# A nanobody against WcaF: reading the interface

Target, the colanic acid biosynthesis acetyltransferase WcaF: MLEKNTITDPVFPISFKIKRLIWMVFYLIFFKFSPNFLFSYRAALLRLWGANVSNKARIYPTAKIWWPQNLTMDDLATIGPDVTVYNQGNIKIEESAIISQGAHLCASTHDYNDPLHPLVLAPISIGKNVWVCSEAFIGPNVTLAEGTVVGARAVVSKNTDEWAVYAGNPAKRIKSREWNL

Starting binder, a 125-residue nanobody: QVQLVESGGGSVQAGGSLRLSCAASGNTFSINAMGWFRQGPGKEREGVASIYTGIGATYYTDSVKGRFTISQDNAKNTIYLQMNSLKPEDTAMYFCAGGRSAQGRLRGPPDYDYWGRGTQVTVSS

Computed backbone of the complex, before any changes:
Amino acid sequence: MLEKNTITDPVFPISFKIKRLIWMVFYLIFFKFSPNFLFSYRAALLRLWGANVSNKARIYPTAKIWWPQNLTMDDLATIGPDVTVYNQGNIKIEESAIISQGAHLCASTHDYNDPLHPLVLAPISIGKNVWVCSEAFIGPNVTLAEGTVVGARAVVSKNTDEWAVYAGNPAKRIKSREWNL
Amino acid sequence: QVQLVESGGGSVQAGGSLRLSCAASGNTFSINAMGWFRQGPGKEREGVASIYTGIGATYYTDSVKGRFTISQDNAKNTIYLQMNSLKPEDTAMYFCAGGRSAQGRLRGPPDYDYWGRGTQVTVSS
């Protein structure tokens, strides 16, 4: 007999729950209230916690990082103010990509086709020179190809083409990005 | 591309122990879960244990709970299966699997993208 419509939360090891609690406290004391200009300091804090983050990466202090160990950021990659990096799955942000204020990167979901609704982790890959505009949402298992622009408040649940502009919910390609260098 | 290489299989008497290892190489960023599956004589491949590599949460099939332990190295590129109190019914080819978009619940092979060649475990009475 199939169970009806239940939600099964993931079983986190108690040791990981403790580590996450320690990270959350550390974040509040040393990261969240640091001055904006201390980008190298915040990058070093993330590396101390196991992130693969370039010293030239730029992370604003109010960015919320679920677990530093699952984050990779290349040179000049930027996470803006109040961005949520929900990286239960791995998130990689390549060179010179910009994640603007209030955007949400969600690297996990639940399988709605399974009666137990188990946790599903899936990566997010943000290609070089990508621009994720303010308050956009990027779902799990999404690759934003090099040069993608995701319009403000767009909801992206599928991979994108290179050098293309996406907008809306669900996000659709609306034009090519004409980046004059 | 990802390669998975198992090791540690062999023959052991009932009640004994074995430790399997699986090393992942290549683009390991794409792996968010790894697990062990097994296929016994005349049986379909079934899930044994799995781990969400990013967060360390684990799952086990009921028949191995309390006897088998899945773990990973600090770099999250190698997983282990410590198999204690082995029984003859644990005899199987053991496969390592990895998934880009995978769940810890042991649903079976379609949820995993990468597979090793397998290592034989034989438990004699």

The site centres on the target's L119–L121 strand and the loop through P123, along with N90, D114, N141 and an aromatic patch at F12 and F16. The binder's CDR1 sits against N90, CDR2 reaches the aromatic patch, and CDR3 follows the strand. Numbering runs sequentially along each chain, without an antibody scheme.

All structures and binding outcomes here are computed, not measured. Each step changes the working design, meaning the best binder so far, and is compared with it.

## The CDR loops and their target partners

Let's talk about Y52->E + I55->N + R100->K. It is predicted to help binding a great deal. In CDR2, Y52 hydrogen-bonds to the backbone of target L119 and packs on L119 and L121, whereas E52 only grazes L121. N55 keeps target F12 and F16 but gives up W66 and L121. In CDR3, K100 keeps target P123 without arginine's hydrogen bond to N141. These losses don't explain the gain, but binder G54 adds a backbone hydrogen bond to target W67 and binder A102 now packs on L121, so the loops may seat better. All three changes enter the working design.

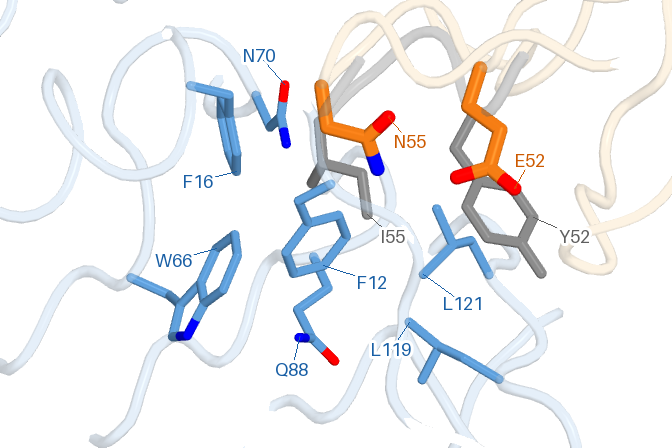
I55->N and Y52->E near target F12, F16, W66, L119 and L121, with old side chains gray, new ones orange and target residues blue. Throughout, dashed lines are the polar contacts of just the one model drawn; only those that persist from model to model count as bonds in the text.

The G56->S + R105->G variant is expected to bind about equally. CDR2 position 56 just brushes target P13 either way. Removing the CDR3 arginine removes a salt bridge to target D114, which suggests that this charge pair contributes little. The working design stays.

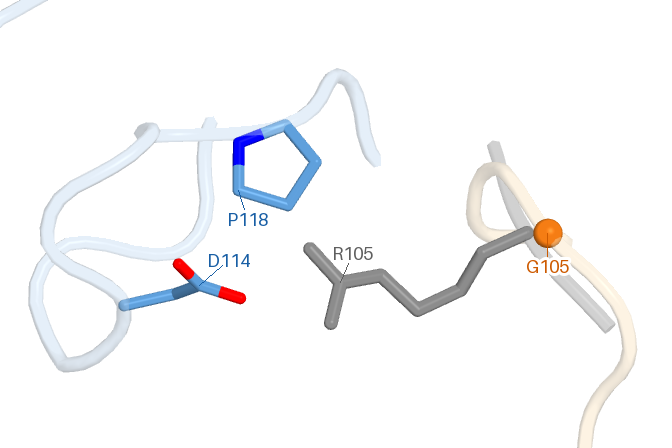
R105->G beside target D114 and P118.

Given F29->I + S101->F, the binder is predicted to bind no differently. In CDR1, I29 keeps the backbone hydrogen bond to target N90 and the packing on K92, and adds packing on T72 and N90. In CDR3, F101 rests on target A122 and N141, where serine hardly reaches the surface. The extra contact brings no net predicted benefit, and neither change is kept.

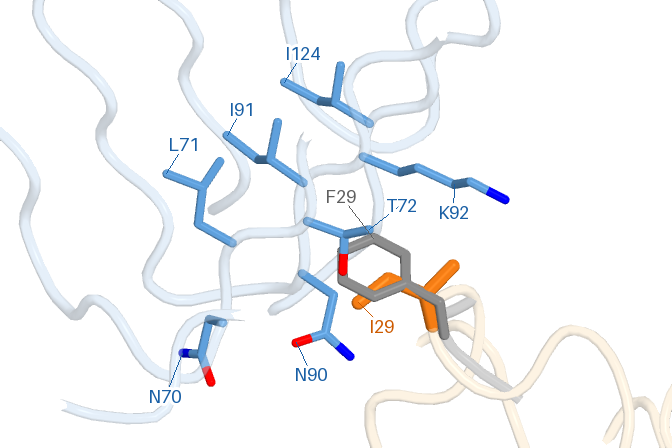
F29->I among target T72, N90 and K92.

## The target strand and the aromatic patch

The S30->Y + A102->E variant looks like a much worse binder in the prediction. In CDR1, Y30 packs on target P123, which serine only grazes. In CDR3, A102 pairs backbone to backbone with target L121 and packs against it. E102 loses both interactions, moves to P118 and V120, and brings a negative charge near target D111 and D114. Repulsion and lost pairing are plausible causes, though Y30 may contribute. Both are dropped.

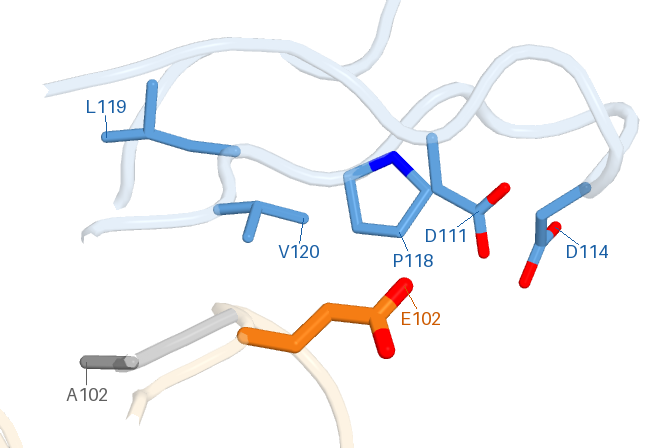
A102->E near target D111, D114, P118 and V120, with the old binder laid onto the new pose.

The N55->F + A57->F variant is predicted to lose a lot of affinity. F55 extends from target F12 and F16 to W66, W67, Q88 and L121, while F57 packs on M1, F12 and P13, where alanine makes little contact. But the pose shifts, costing binder G54 its hydrogen bond to W67 and binder A102 its packing on L121. Two added rings in CDR2 may be more than fits, and neither is kept.

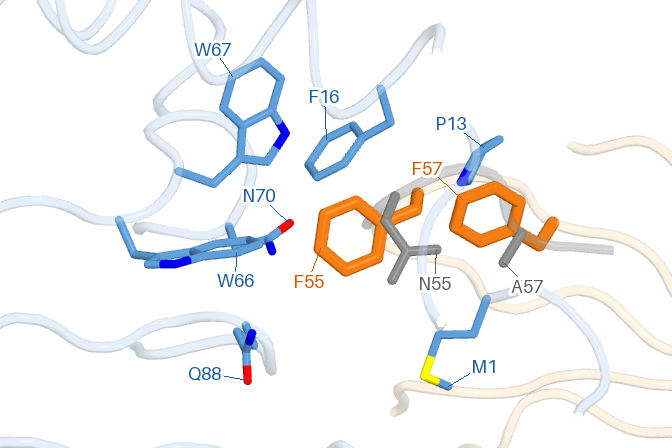
N55->F and A57->F against target M1, P13, F16, W66 and W67.

Predicted outcome of G54->P + Q103->R: a more stable complex. Proline has no backbone NH and restricts a loop's motion. Here it trades glycine's hydrogen bond to target W67 for packing on L121, which binder N32 now also contacts. In CDR3, R103 swaps glutamine's packing on target V120 for a salt bridge to D111. Either change could be responsible, and both join the working design.

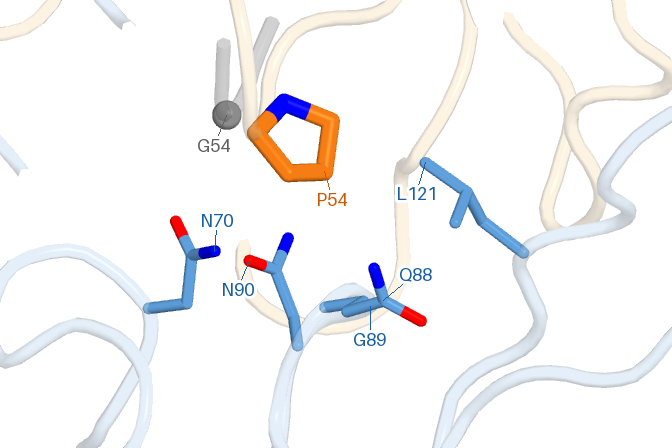
G54->P near target Q88, N90 and L121.

Next, S30->L + S101->Y is predicted to help binding. S30 by now packs on target P123, and L30 does so with a larger nonpolar surface. Y101 replaces a serine that scarcely touches the target, packing on V120, A122 and N141 and hydrogen-bonding to N141. Binder N32 also picks up target A122. Better coverage of this largely nonpolar stretch is a reasonable explanation. Both changes are carried forward.

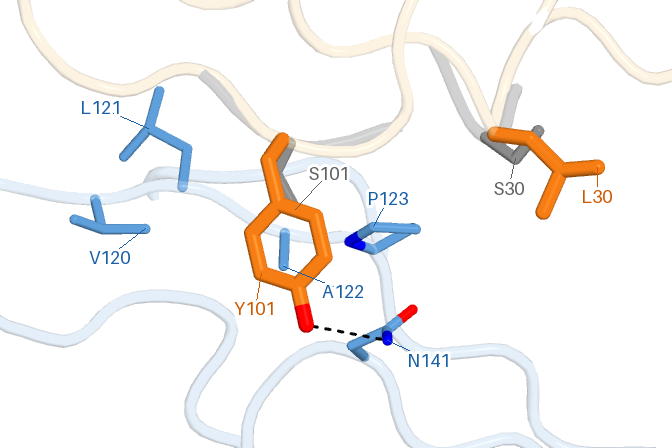
S101->Y and S30->L along target V120, A122, P123 and N141.

The F29->L + P54->G variant is expected to bind far worse. L29 keeps target K92 and gains T72, but loses S125 and the backbone hydrogen bond to N90. G54 recovers its bond to target W67 at the expense of packing on L121. Isoleucine at 29 holds the N90 bond and seems tolerated, so losing the ring is unlikely to be the whole story. The missing bond or the missing proline could matter more. The working design stands.

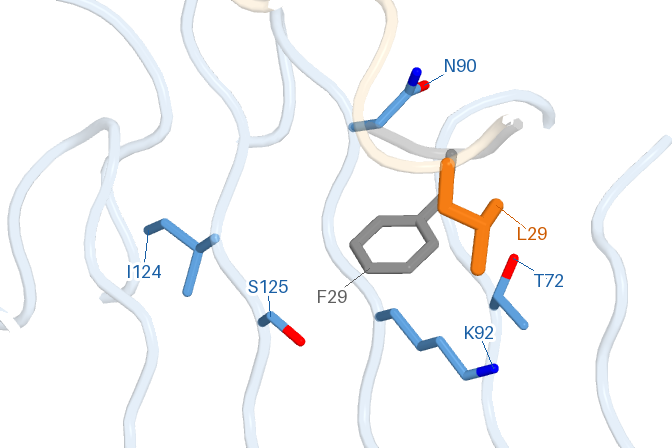
F29->L near target T72, N90, K92 and S125.

## Around target N90 and L121

With N32->Y + E52->V, the binder is predicted to bind much worse. N32, in CDR1, hydrogen-bonds to the backbone of target N90 and packs on L121 and A122, while E52 only skims L121. The variant has no reliable pose, so there are no new contacts to read. Tyrosine may be too large for the asparagine's place, but the valine cannot be cleared. Neither is adopted.

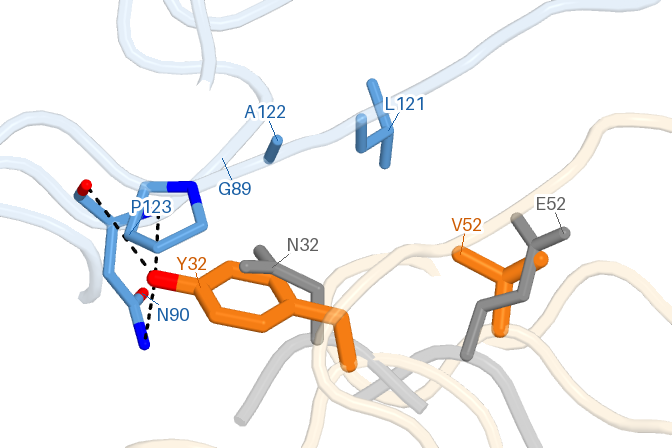
N32->Y and E52->V with target N90, L121 and A122.

In the model, N32->M + K100->L + A102->M looks like a far worse binder. M32 spreads over target G89, N90 and L121–P123, but loses the hydrogen bond to N90, and binder I31 loses its own bond there too. L100 barely reaches target P123, where lysine packs. M102 keeps the backbone pairing with target L121 and adds L119. Nonpolar contact apparently cannot replace the polar links to N90, though no change is isolated. All three are discarded.

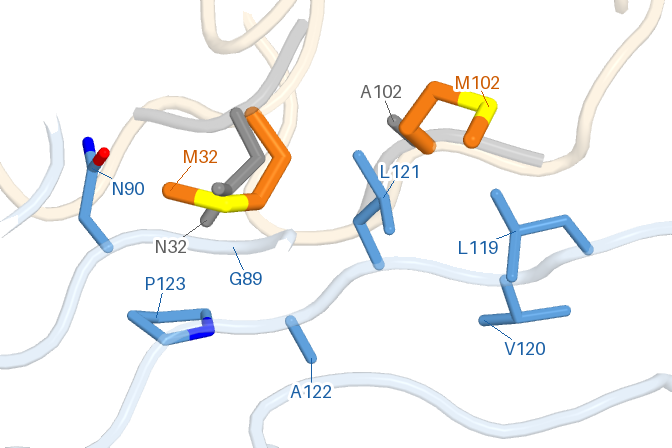
N32->M and A102->M around target N90, L119, L121 and A122.

The N55->F + A102->V variant is expected to lose much of its affinity. F55 again reaches beyond target F12 and F16, to W66, Q88 and L121, and binder P54 comes off L121. V102 moves to target P118 and V120, and the backbone pairing with L121 passes from binder position 102 to Y101. CDR3 seems to slip along the strand, perhaps because of added bulk at either position. The working design is unchanged.

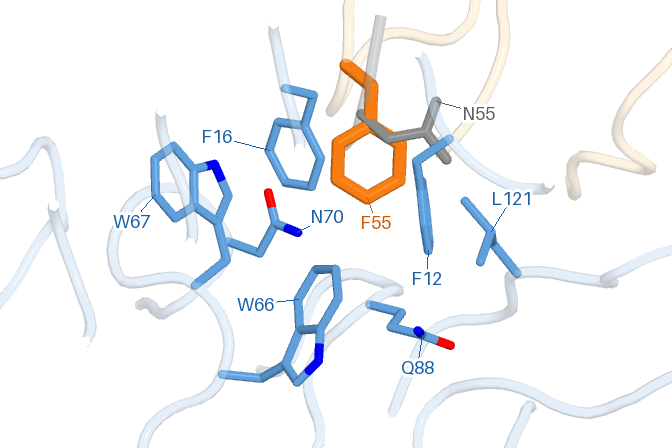
N55->F among target F12, F16, W66, Q88 and L121.

Computed outcome of N55->M + R103->V: a strongly destabilized complex. M55 adds target W66 to F12 and F16, while binder P54 moves from target L121 to N70. V103 packs on target V120. R103 in the current working design only grazes P118–V120, without its earlier salt bridge, so the loss of that bridge is no explanation. As with phenylalanine, a bigger residue at 55 may push CDR2 out of place. Neither change stays.

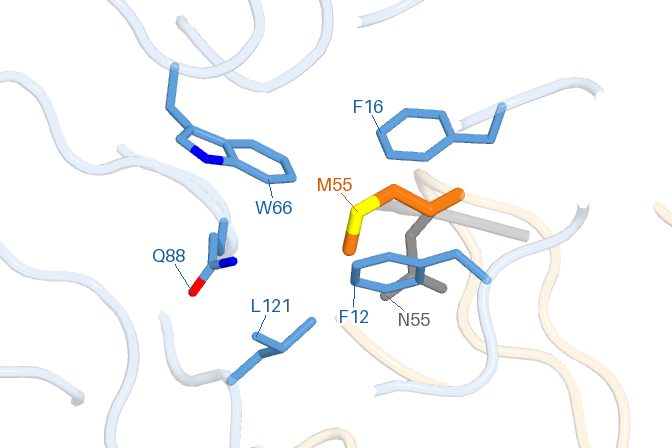
N55->M beside target F12, F16 and W66.

## CDR1 and CDR3 along V120–P123

Take L30->Y + N32->R. It is predicted to hurt binding badly. The changes replace leucine's packing on target P123 and asparagine's hydrogen bond to N90, and no dependable pose emerges. Tyrosine, methionine and arginine at 32 all appear in much poorer designs, consistent with a tight polar spot. However, Y30 also accompanies an earlier large loss. Both are left out.

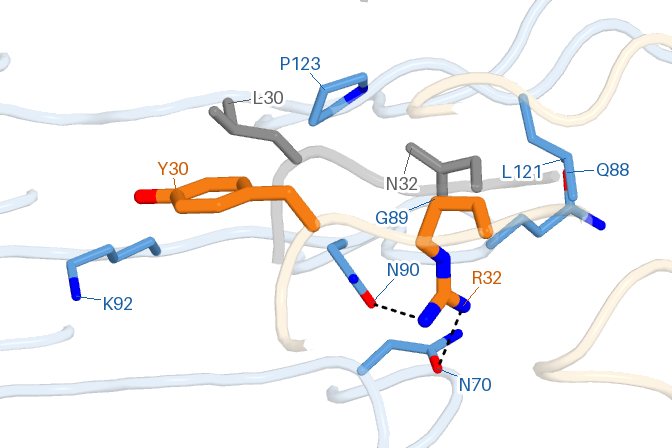
N32->R and L30->Y with target N90, L121 and P123.

The L30->V + Y101->F variant is expected to bind about as well as the working design. The shorter V30 barely reaches target P123. F101 stays on target A122 and N141, but loses V120 and the hydrogen bond to N141. That suggests the tyrosine hydroxyl is dispensable and position 30 has some latitude. The working design keeps L30 and Y101.

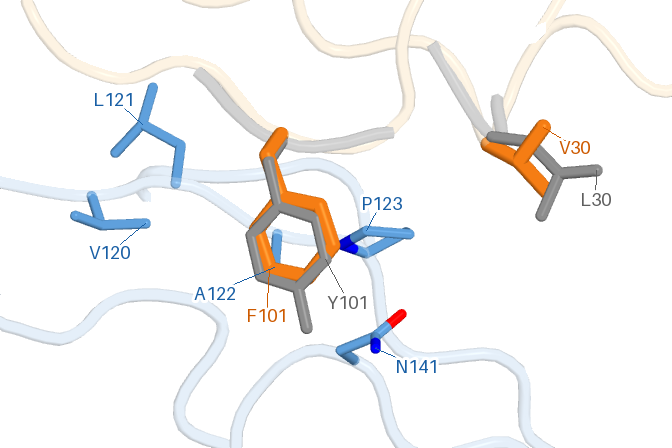
Y101->F and L30->V near target V120, A122, P123 and N141.

Given L30->V + I31->F + R103->E, the binder is predicted to bind worse. V30 again pulls back from target P123, and F31 preserves isoleucine's backbone hydrogen bond to N90. E103 packs on target V120, which arginine only brushes, while binder Y101 loses V120 and binder R105 loses its salt bridge to D114. Since V30 seems tolerated in the previous step, suspicion falls on F31 or on adding an acid near the target's aspartates. None is kept.

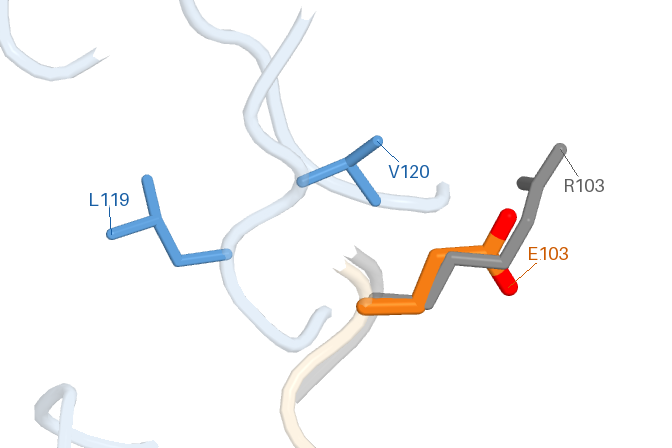
R103->E beside target L119 and V120.

## The whole interface

The best design carries S30->L + Y52->E + G54->P + I55->N + R100->K + S101->Y + Q103->R. It is predicted to bind far better than the start, with a confidently modelled interface.

Its sequence: QVQLVESGGGSVQAGGSLRLSCAASGNTFLINAMGWFRQGPGKEREGVASIETPNGATYYTDSVKGRFTISQDNAKNTIYLQMNSLKPEDTAMYFCAGGKYARGRLRGPPDYDYWGRGTQVTVSS

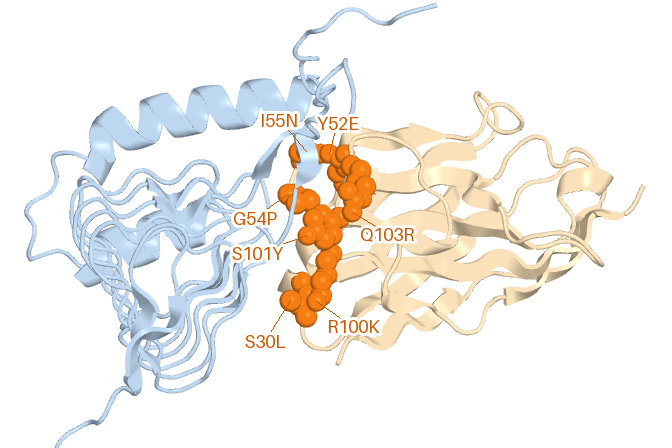
The final complex, with the target pale blue, the binder pale orange and side chains that differ from the start as orange spheres.

Because the changes come in groups, preferences at single positions are inferences. The predictions favor a binder anchored on target N90 and L121. CDR1 holds N90 through the backbones of 29 and 31 and a compact, polar N32, while a small A102 pairs its backbone with L121. Around these anchors they favor proline at 54 against L121, asparagine at 55 against F12 and F16, an aromatic ring at 101 over A122 and N141, and leucine or valine at 30 with K100 beside P123. Position 29 appears to accept phenylalanine or isoleucine, and the R105 salt bridge to target D114 looks optional.

The predictions disfavor larger side chains at 32, 55 and 102, tyrosine at 30, and acids at 102 or 103, near target D111 and D114. On this target, added hydrophobic contact tends to come with weaker predicted binding when it disturbs the hold on N90 or L121.